A nanobody against a RelE/ParE family toxin

The target was a RelE/ParE family toxin from a type II toxin-antitoxin system of Roseobacteraceae, possibly a single domain of the protein. The site lay mainly on helices, with neighboring strand residues, and mixed hydrophobic with charged side chains.

Target sequence: MKPKRVTPAADEALAAIFDYINADNPEAAARYYSTALDTFFGLPDGFVPHRASDSLPEVIRALPVPGFGGYTLRIAILDDAVYLITALRPGLTDKMKDDRTLPGWDEV

Starting nanobody: QVQLQESGGGLVQAGGSLRLSCAASGSSVRSSDVTWYRQAPGKQREWVATMFSTGRIAYASSVEGRFTLSRDNAKNTVYLQMNSLKPEDTAVYYCNLYNRSGYYWGQGTQVTVSS

Modelled complex:
Amino acid sequence: MKPKRVTPAADEALAAIFDYINADNPEAAARYYSTALDTFFGLPDGFVPHRASDSLPEVIRALPVPGFGGYTLRIAILDDAVYLITALRPGLTDKMKDDRTLPGWDEV
Amino acid sequence: QVQLQESGGGLVQAGGSLRLSCAASGSSVRSSDVTWYRQAPGKQREWVATMFSTGRIAYASSVEGRFTLSRDNAKNTVYLQMNSLKPEDTAVYYCNLYNRSGYYWGQGTQVTVSS
């Protein structure tokens, strides 16, 4: 099984989303955080989610966060590891996702 | 390899107290997010409280004011002090550790609160 690793940028994104939700609903914030981590670390060995975008490298994949509509993760499936490269809030366009949503890619 | 060992569970009367421990080996609690979850039979796992690596602590509303997280870095252990226990706190309590190296679970410790 490939190791799963979280980039510093992805840690920052998860914390920022936690704080965003926590402002109004601490239990939902904690549930988001645990669900996002469970989703990433629970990804089955060899499973390849959908491409994040046709304009991003093919290794970049998108995962929905169950129970949190529109919240998604971006991962990179590389030879050495699967990396969590960022997390996104709802409402971003595909163009914004392509241009602004890959902060952890430079860290791998 | 990272291992987490929960302890301190048991049978207690309503209104009583227990202190759970989560002792880690192979990874540091100091540099980790450490979370307690609980799960009653037939129910989904429920978040209880998290101590973030920054030292910030968050509690579920159902336990806030009654449960307290603390950390002893020298013993590489996180504690959950549970006061004013209620029958609805009955569950298996699991410790979870998250850091850059991974995401790890303990085996759980049973807490039973009788009326």

Each chain is numbered sequentially, without an antibody numbering scheme. All structures and binding outcomes here were predicted by computer rather than measured. Every variant was made from the best design so far, the incumbent, and compared with it.

The nanobody mutation F52→W gave a large predicted loss. In CDR2, F52 had rested against the target's F18 and Y33, whereas the variant could not be placed reliably on the toxin. The larger indole ring may not have fitted there.

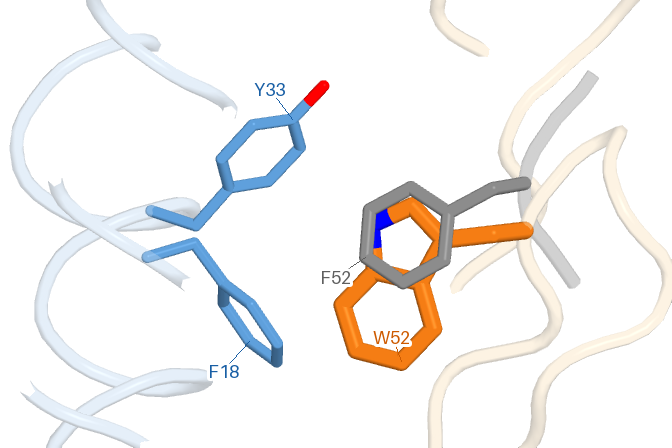
F52→W near the target's F18 and Y33, with the old side chain gray, the new one orange and target residues blue. Only one of the repeated predictions is pictured each time, with dashes for its possible hydrogen bonds; the discussion ignores those that don't recur across predictions.

Y103→S, in CDR3, was computed to be strongly unfavorable. The tyrosine had packed against the target's L37, D38 and F41 and hydrogen-bonded to D38. With serine, no dependable complex emerged, presumably because its hydroxyl sat on too short a side chain.

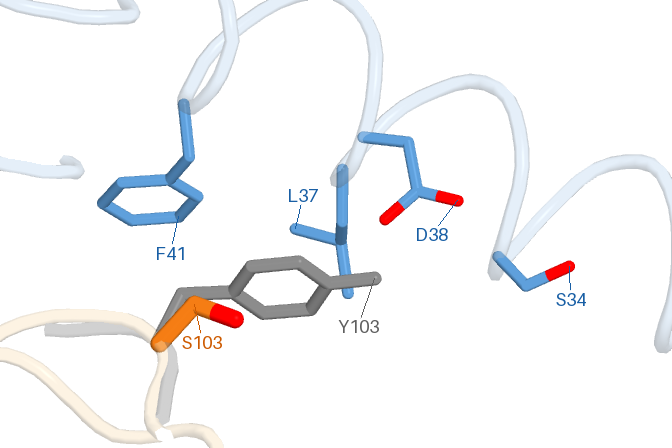
Y103→S laid onto the earlier pose, with the target's S34, L37, D38 and F41.

Y98→G was predicted to be very harmful. This CDR3 tyrosine had lain against the target's V6, L37 and F41 and formed a hydrogen bond with D11. Glycine offered nothing to cover that hydrophobic patch, a likely reason why the binding mode became uncertain.

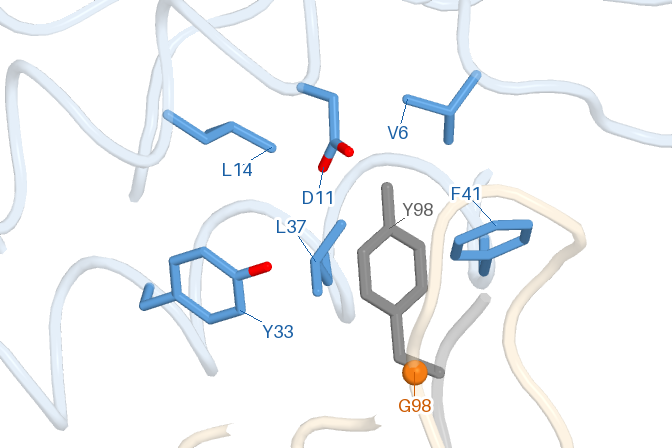
Y98→G with the target's V6, D11, L14, Y33, L37 and F41.

The combination R56→K/Y98→L/G102→L brought a predicted loss. In CDR2, K56 kept the arginine's salt bridge to the target's D19 but not its packing on F18. L98 retained the hydrophobic contacts without the bond to D11, and L102 gave up the glycine's faint contact with F41. Despite some new packing elsewhere, the nanobody's D33 now lay near the like-charged D11 of the target. No single mutation could be blamed.

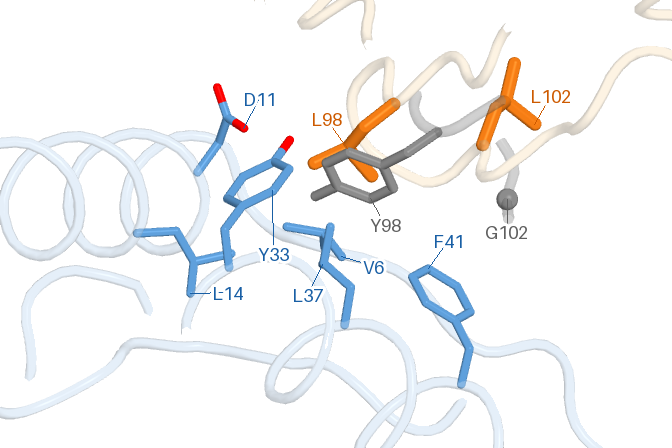
Y98→L/G102→L with the target's V6, D11, L14, Y33, L37 and F41.

Y103→T was computed to be unfavorable. The nanobody adopted a different pose, in which threonine hydrogen-bonded to the target's R5 instead of engaging L37, D38 and F41. A short side chain seemed unable to hold the original arrangement.

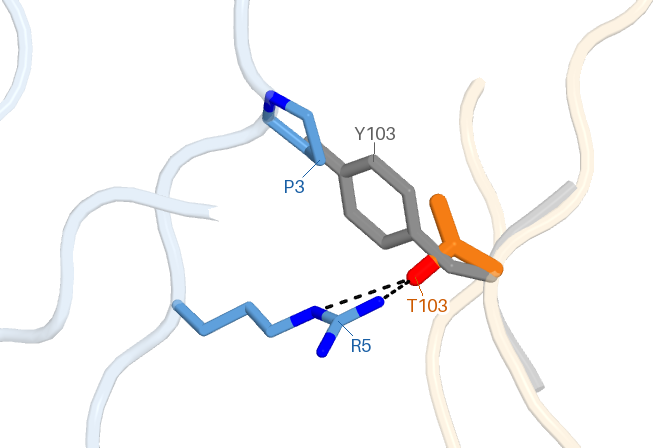
Y103→T with the old binder laid onto the new pose, beside the target's P3 and R5.

For Y98→P, the predicted loss was large, and no credible pose was found. Proline could not reproduce the tyrosine's reach toward the target's V6, D11, L37 and F41, and may also have distorted the CDR3 backbone.

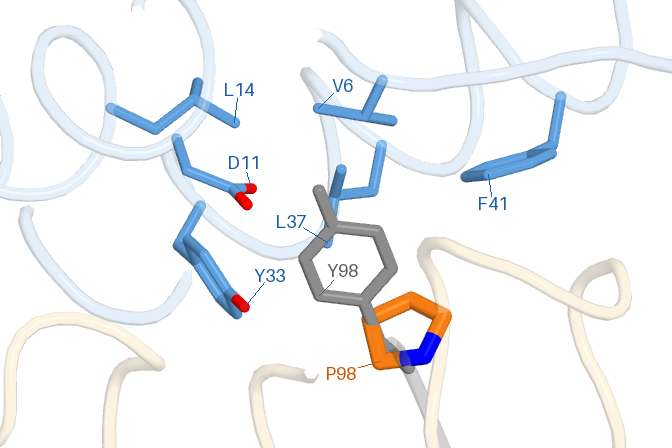
Y98→P with the target's V6, D11, L14, Y33, L37 and F41.

D33→L/Y98→N/R100→A was predicted to be severely harmful, leaving the complex poorly defined. The variant removed the hydrogen bond from D33, in CDR1, to the target's Y33, the aromatic ring at 98, and the light contact of R100, in CDR3, with the target's V6 and D11. Losing the ring was a plausible cause, but it was not isolated.

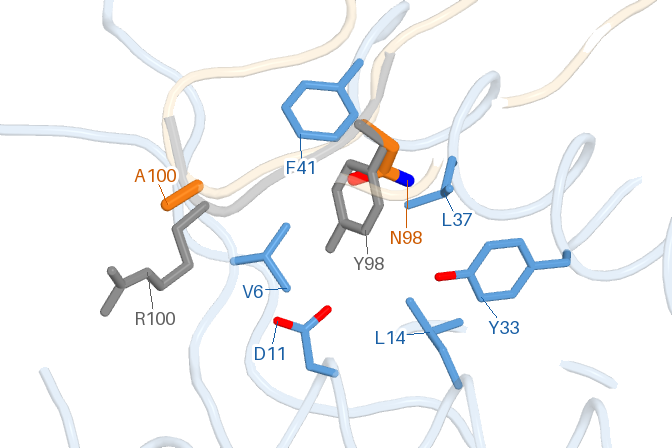
Y98→N/R100→A laid onto the earlier pose, with the target's V6, D11, L14, Y33, L37 and F41.

F52→V produced a large predicted loss, again without a trustworthy pose. Valine was hydrophobic but probably too small to span the target's F18 and Y33. Together with the tryptophan result, this suggested a position sized for phenylalanine.

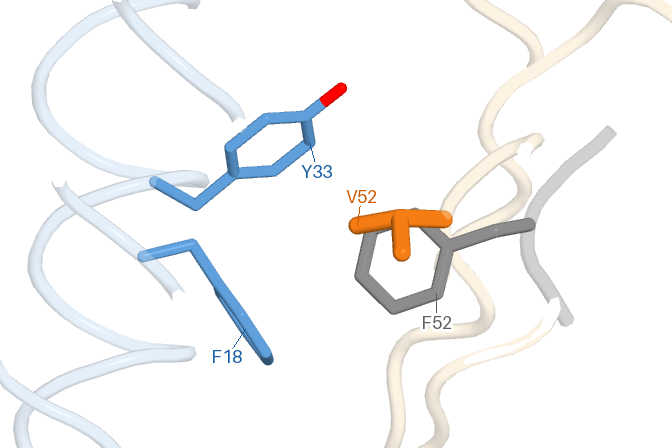
F52→V with the target's F18 and Y33.

Y103→F was computed to be highly unfavorable. The ring still packed against the target's L37, D38 and F41, but the hydrogen bond to D38 was gone and the pose shifted. Apparently this position needed both length and a polar tip for the carboxylate.

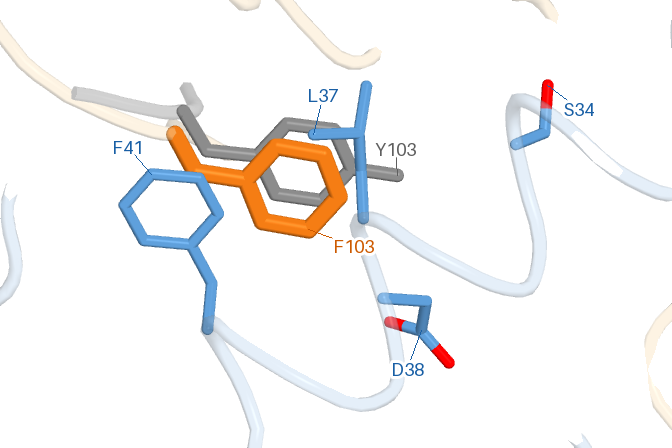
Y103→F with the target's S34, L37, D38 and F41.

S101→E was predicted to be helpful, and the variant became the incumbent. The CDR3 serine had made no persistent contact, and the glutamate only grazed the target's K4. Attraction between opposite charges may have contributed, but so faint a contact did not establish a cause.

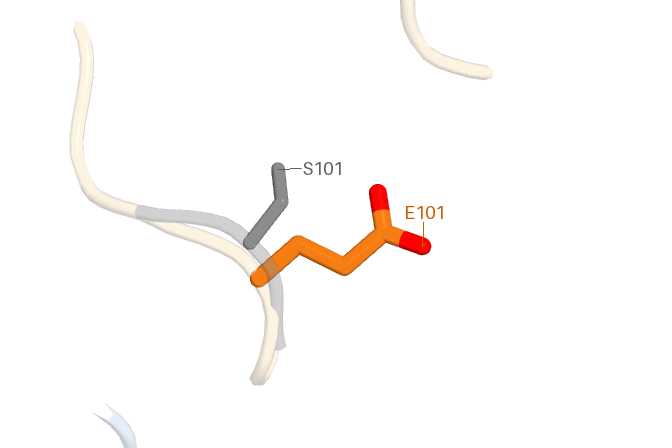
S101→E, with no target residue close enough to be drawn.

On this new background, Y98→F gave a predicted loss. Phenylalanine kept the target's L37 and F41 and met V6 and L14 in place of Y33, but it could not hydrogen-bond to D11. The nanobody's F52 gained contact with the target's A15, while R100 came away from V6 and D11. The new packing apparently did not make up for leaving D11 without its partner.

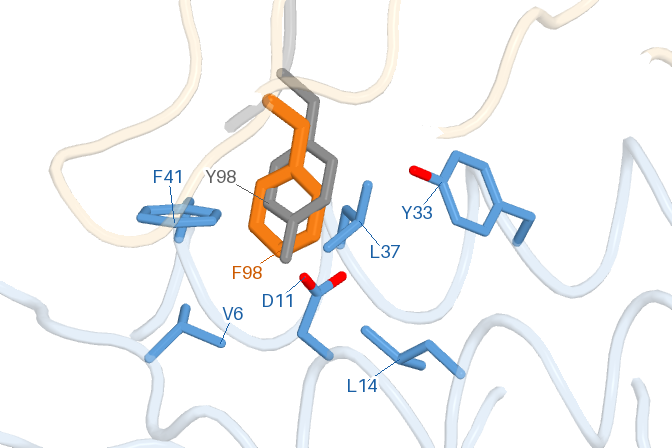
Y98→F with the target's V6, D11, L14, Y33, L37 and F41.

Y103→S, repeated with E101 present, was again predicted to be very harmful. Without the tyrosine's packing on the target's L37 and F41 and its bond to D38, the nanobody had no reliable placement.

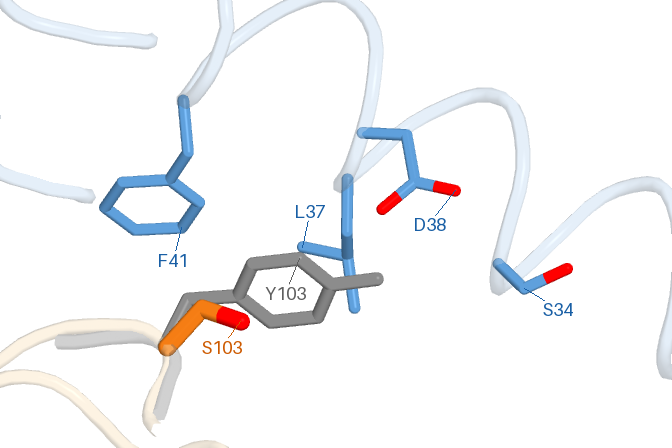
Y103→S laid onto the earlier pose, with the target's S34, L37, D38 and F41.

R56→K on its own led to a large predicted loss. The arginine's salt bridge to the target's D19 vanished, lysine found no lasting contact, and the nanobody's R100 lost touch with the target's D11. Lysine had reached D19 in the earlier triple variant, so the longer, forked arginine was perhaps just the more dependable partner.

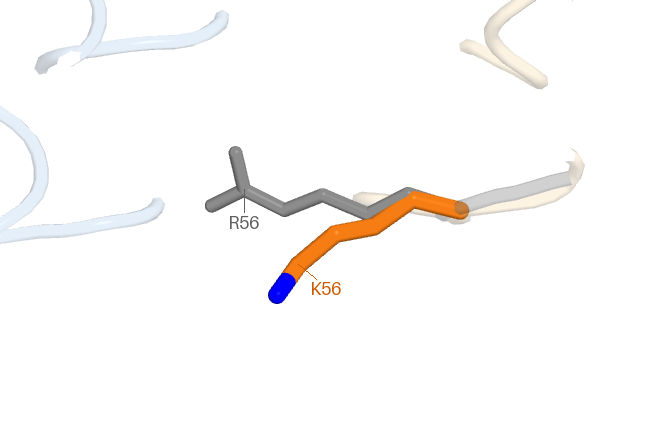
R56→K with the old binder laid onto the new pose and no target residue close enough to be drawn.

D33→N/Y98→F/Y103→R was computed to be favorable, and all three mutations entered the incumbent. N33 kept the hydrogen bond to the target's Y33 and added one to D11, which also gained a bond from the nanobody's S53. F98 packed against the target's V6, L14, Y33, L37 and F41. R103 still lay on L37 and F41 and replaced the hydrogen bond to D38 with a salt bridge. Elsewhere, the nanobody's F52 reached the target's A15, while its Y37 and R100 lost some packing.

Y98→F alone had been a predicted loss, so its context mattered. Plausibly, exchanging an acid for an amide at 33 let other residues satisfy the target's D11, making the tyrosine hydroxyl dispensable. The individual contributions remained unresolved.

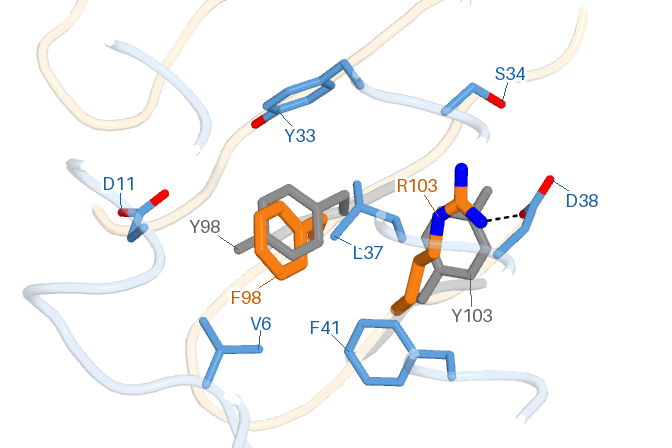
Y98→F/Y103→R with the target's V6, D11, Y33, S34, L37, D38 and F41.

R56→S was computed to be strongly unfavorable. Serine only brushed the target's D19, and the nanobody's F98 lost its packing on the target's Y33. Short and neutral, serine evidently made a poor substitute for the salt bridge.

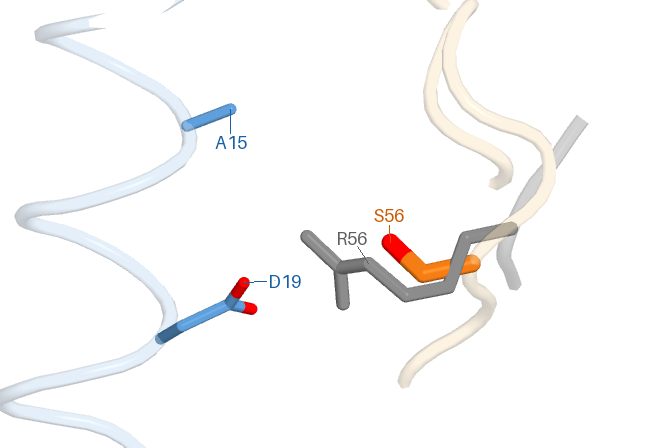
R56→S with the target's A15 and D19.

With F98→R came a large predicted loss and no convincing complex. The phenyl ring had sat among the target's V6, L14, Y33, L37 and F41, where burying a charge was probably costly even with D11 nearby.

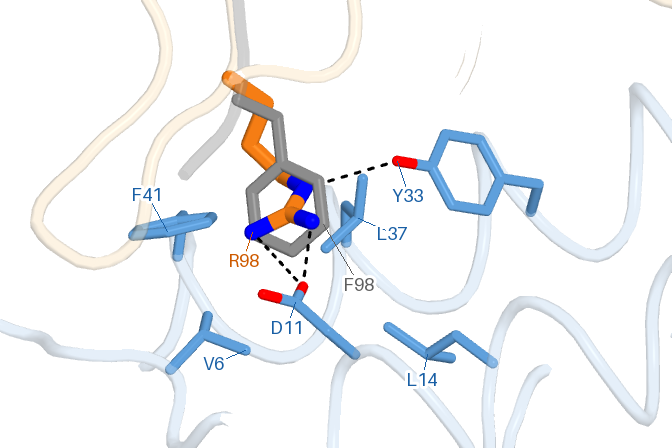
F98→R with the target's V6, D11, L14, Y33, L37 and F41.

R100→Y yielded a predicted gain and was carried forward. The backbone hydrogen bond to the target's V6 persisted, and the new ring packed against R5 and Y83 on the strands. An aromatic face probably suited that surface better than a positive charge next to R5. The gain came although F98 lost contact with the target's L14, and R103 with its L37.

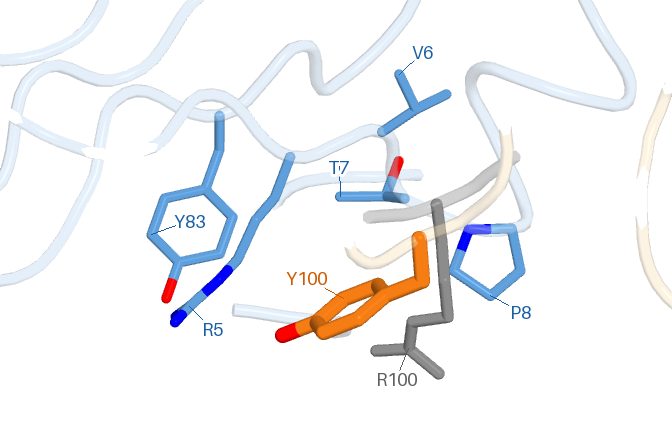
R100→Y with the target's R5, V6, T7, P8 and Y83.

R56→L was predicted to be very harmful. Leucine touched the target's D19 but could not pair with its charge, and a hydrogen bond gained between the framework's S61 and the target's E27 apparently did not compensate.

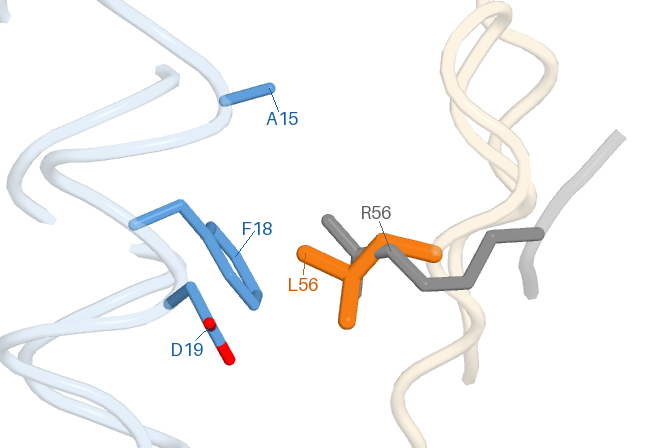
R56→L with the target's A15, F18 and D19.

N99→T, in CDR3, resulted in a large predicted loss. Both residues made only marginal contact with the target's V6, and the nanobody's S61 gained a hydrogen bond to the target's E27. The contacts did not explain the result, though asparagine may have supported the loop's shape.

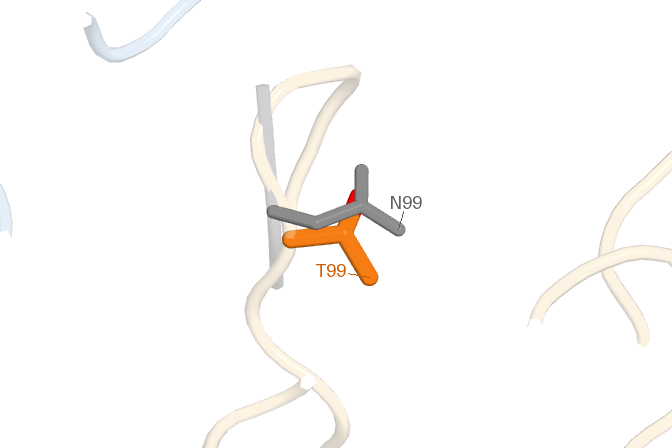
N99→T, with no target residue close enough to be drawn.

The best design overall carried D33→N/Y98→F/R100→Y/S101→E/Y103→R. It showed a large predicted gain over the starting nanobody, with a confidently modelled interface.

Final nanobody: QVQLQESGGGLVQAGGSLRLSCAASGSSVRSSNVTWYRQAPGKQREWVATMFSTGRIAYASSVEGRFTLSRDNAKNTVYLQMNSLKPEDTAVYYCNLFNYEGRYWGQGTQVTVSS

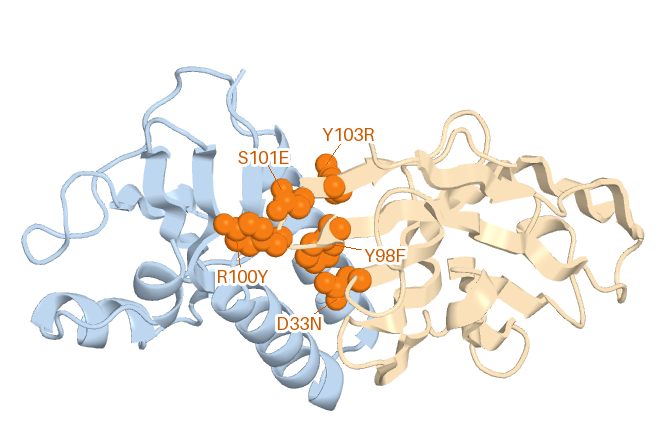
The whole final complex, with the target pale blue, the nanobody pale orange and side chains that differ from the start as orange spheres.

The predictions favored aromatic packing flanked by partners for the target's aspartates. The nanobody's F52 covered the target's A15, F18 and Y33, with W47 and A58 also on F18. An aromatic ring at 98 covered the target's V6, Y33 and L37, and Y100 lay on its R5 and Y83 while bonding to the backbone of V6. The target's D19 was best served by R56, and its D11 by hydrogen bonds from Y98 or from N33 and S53. Its D38 paired with the framework's R45 and a long hydrogen-bond donor at 103, tyrosine or arginine, which also packed on F41. N99 and E101 were preferred for less certain reasons.

The predictions argued against a larger or smaller residue at 52, lysine or neutral residues at 56, nonaromatic residues at 98, and short or purely hydrophobic side chains at 103. They favored giving up a hydrogen bond to one of these aspartates only when another group took its place.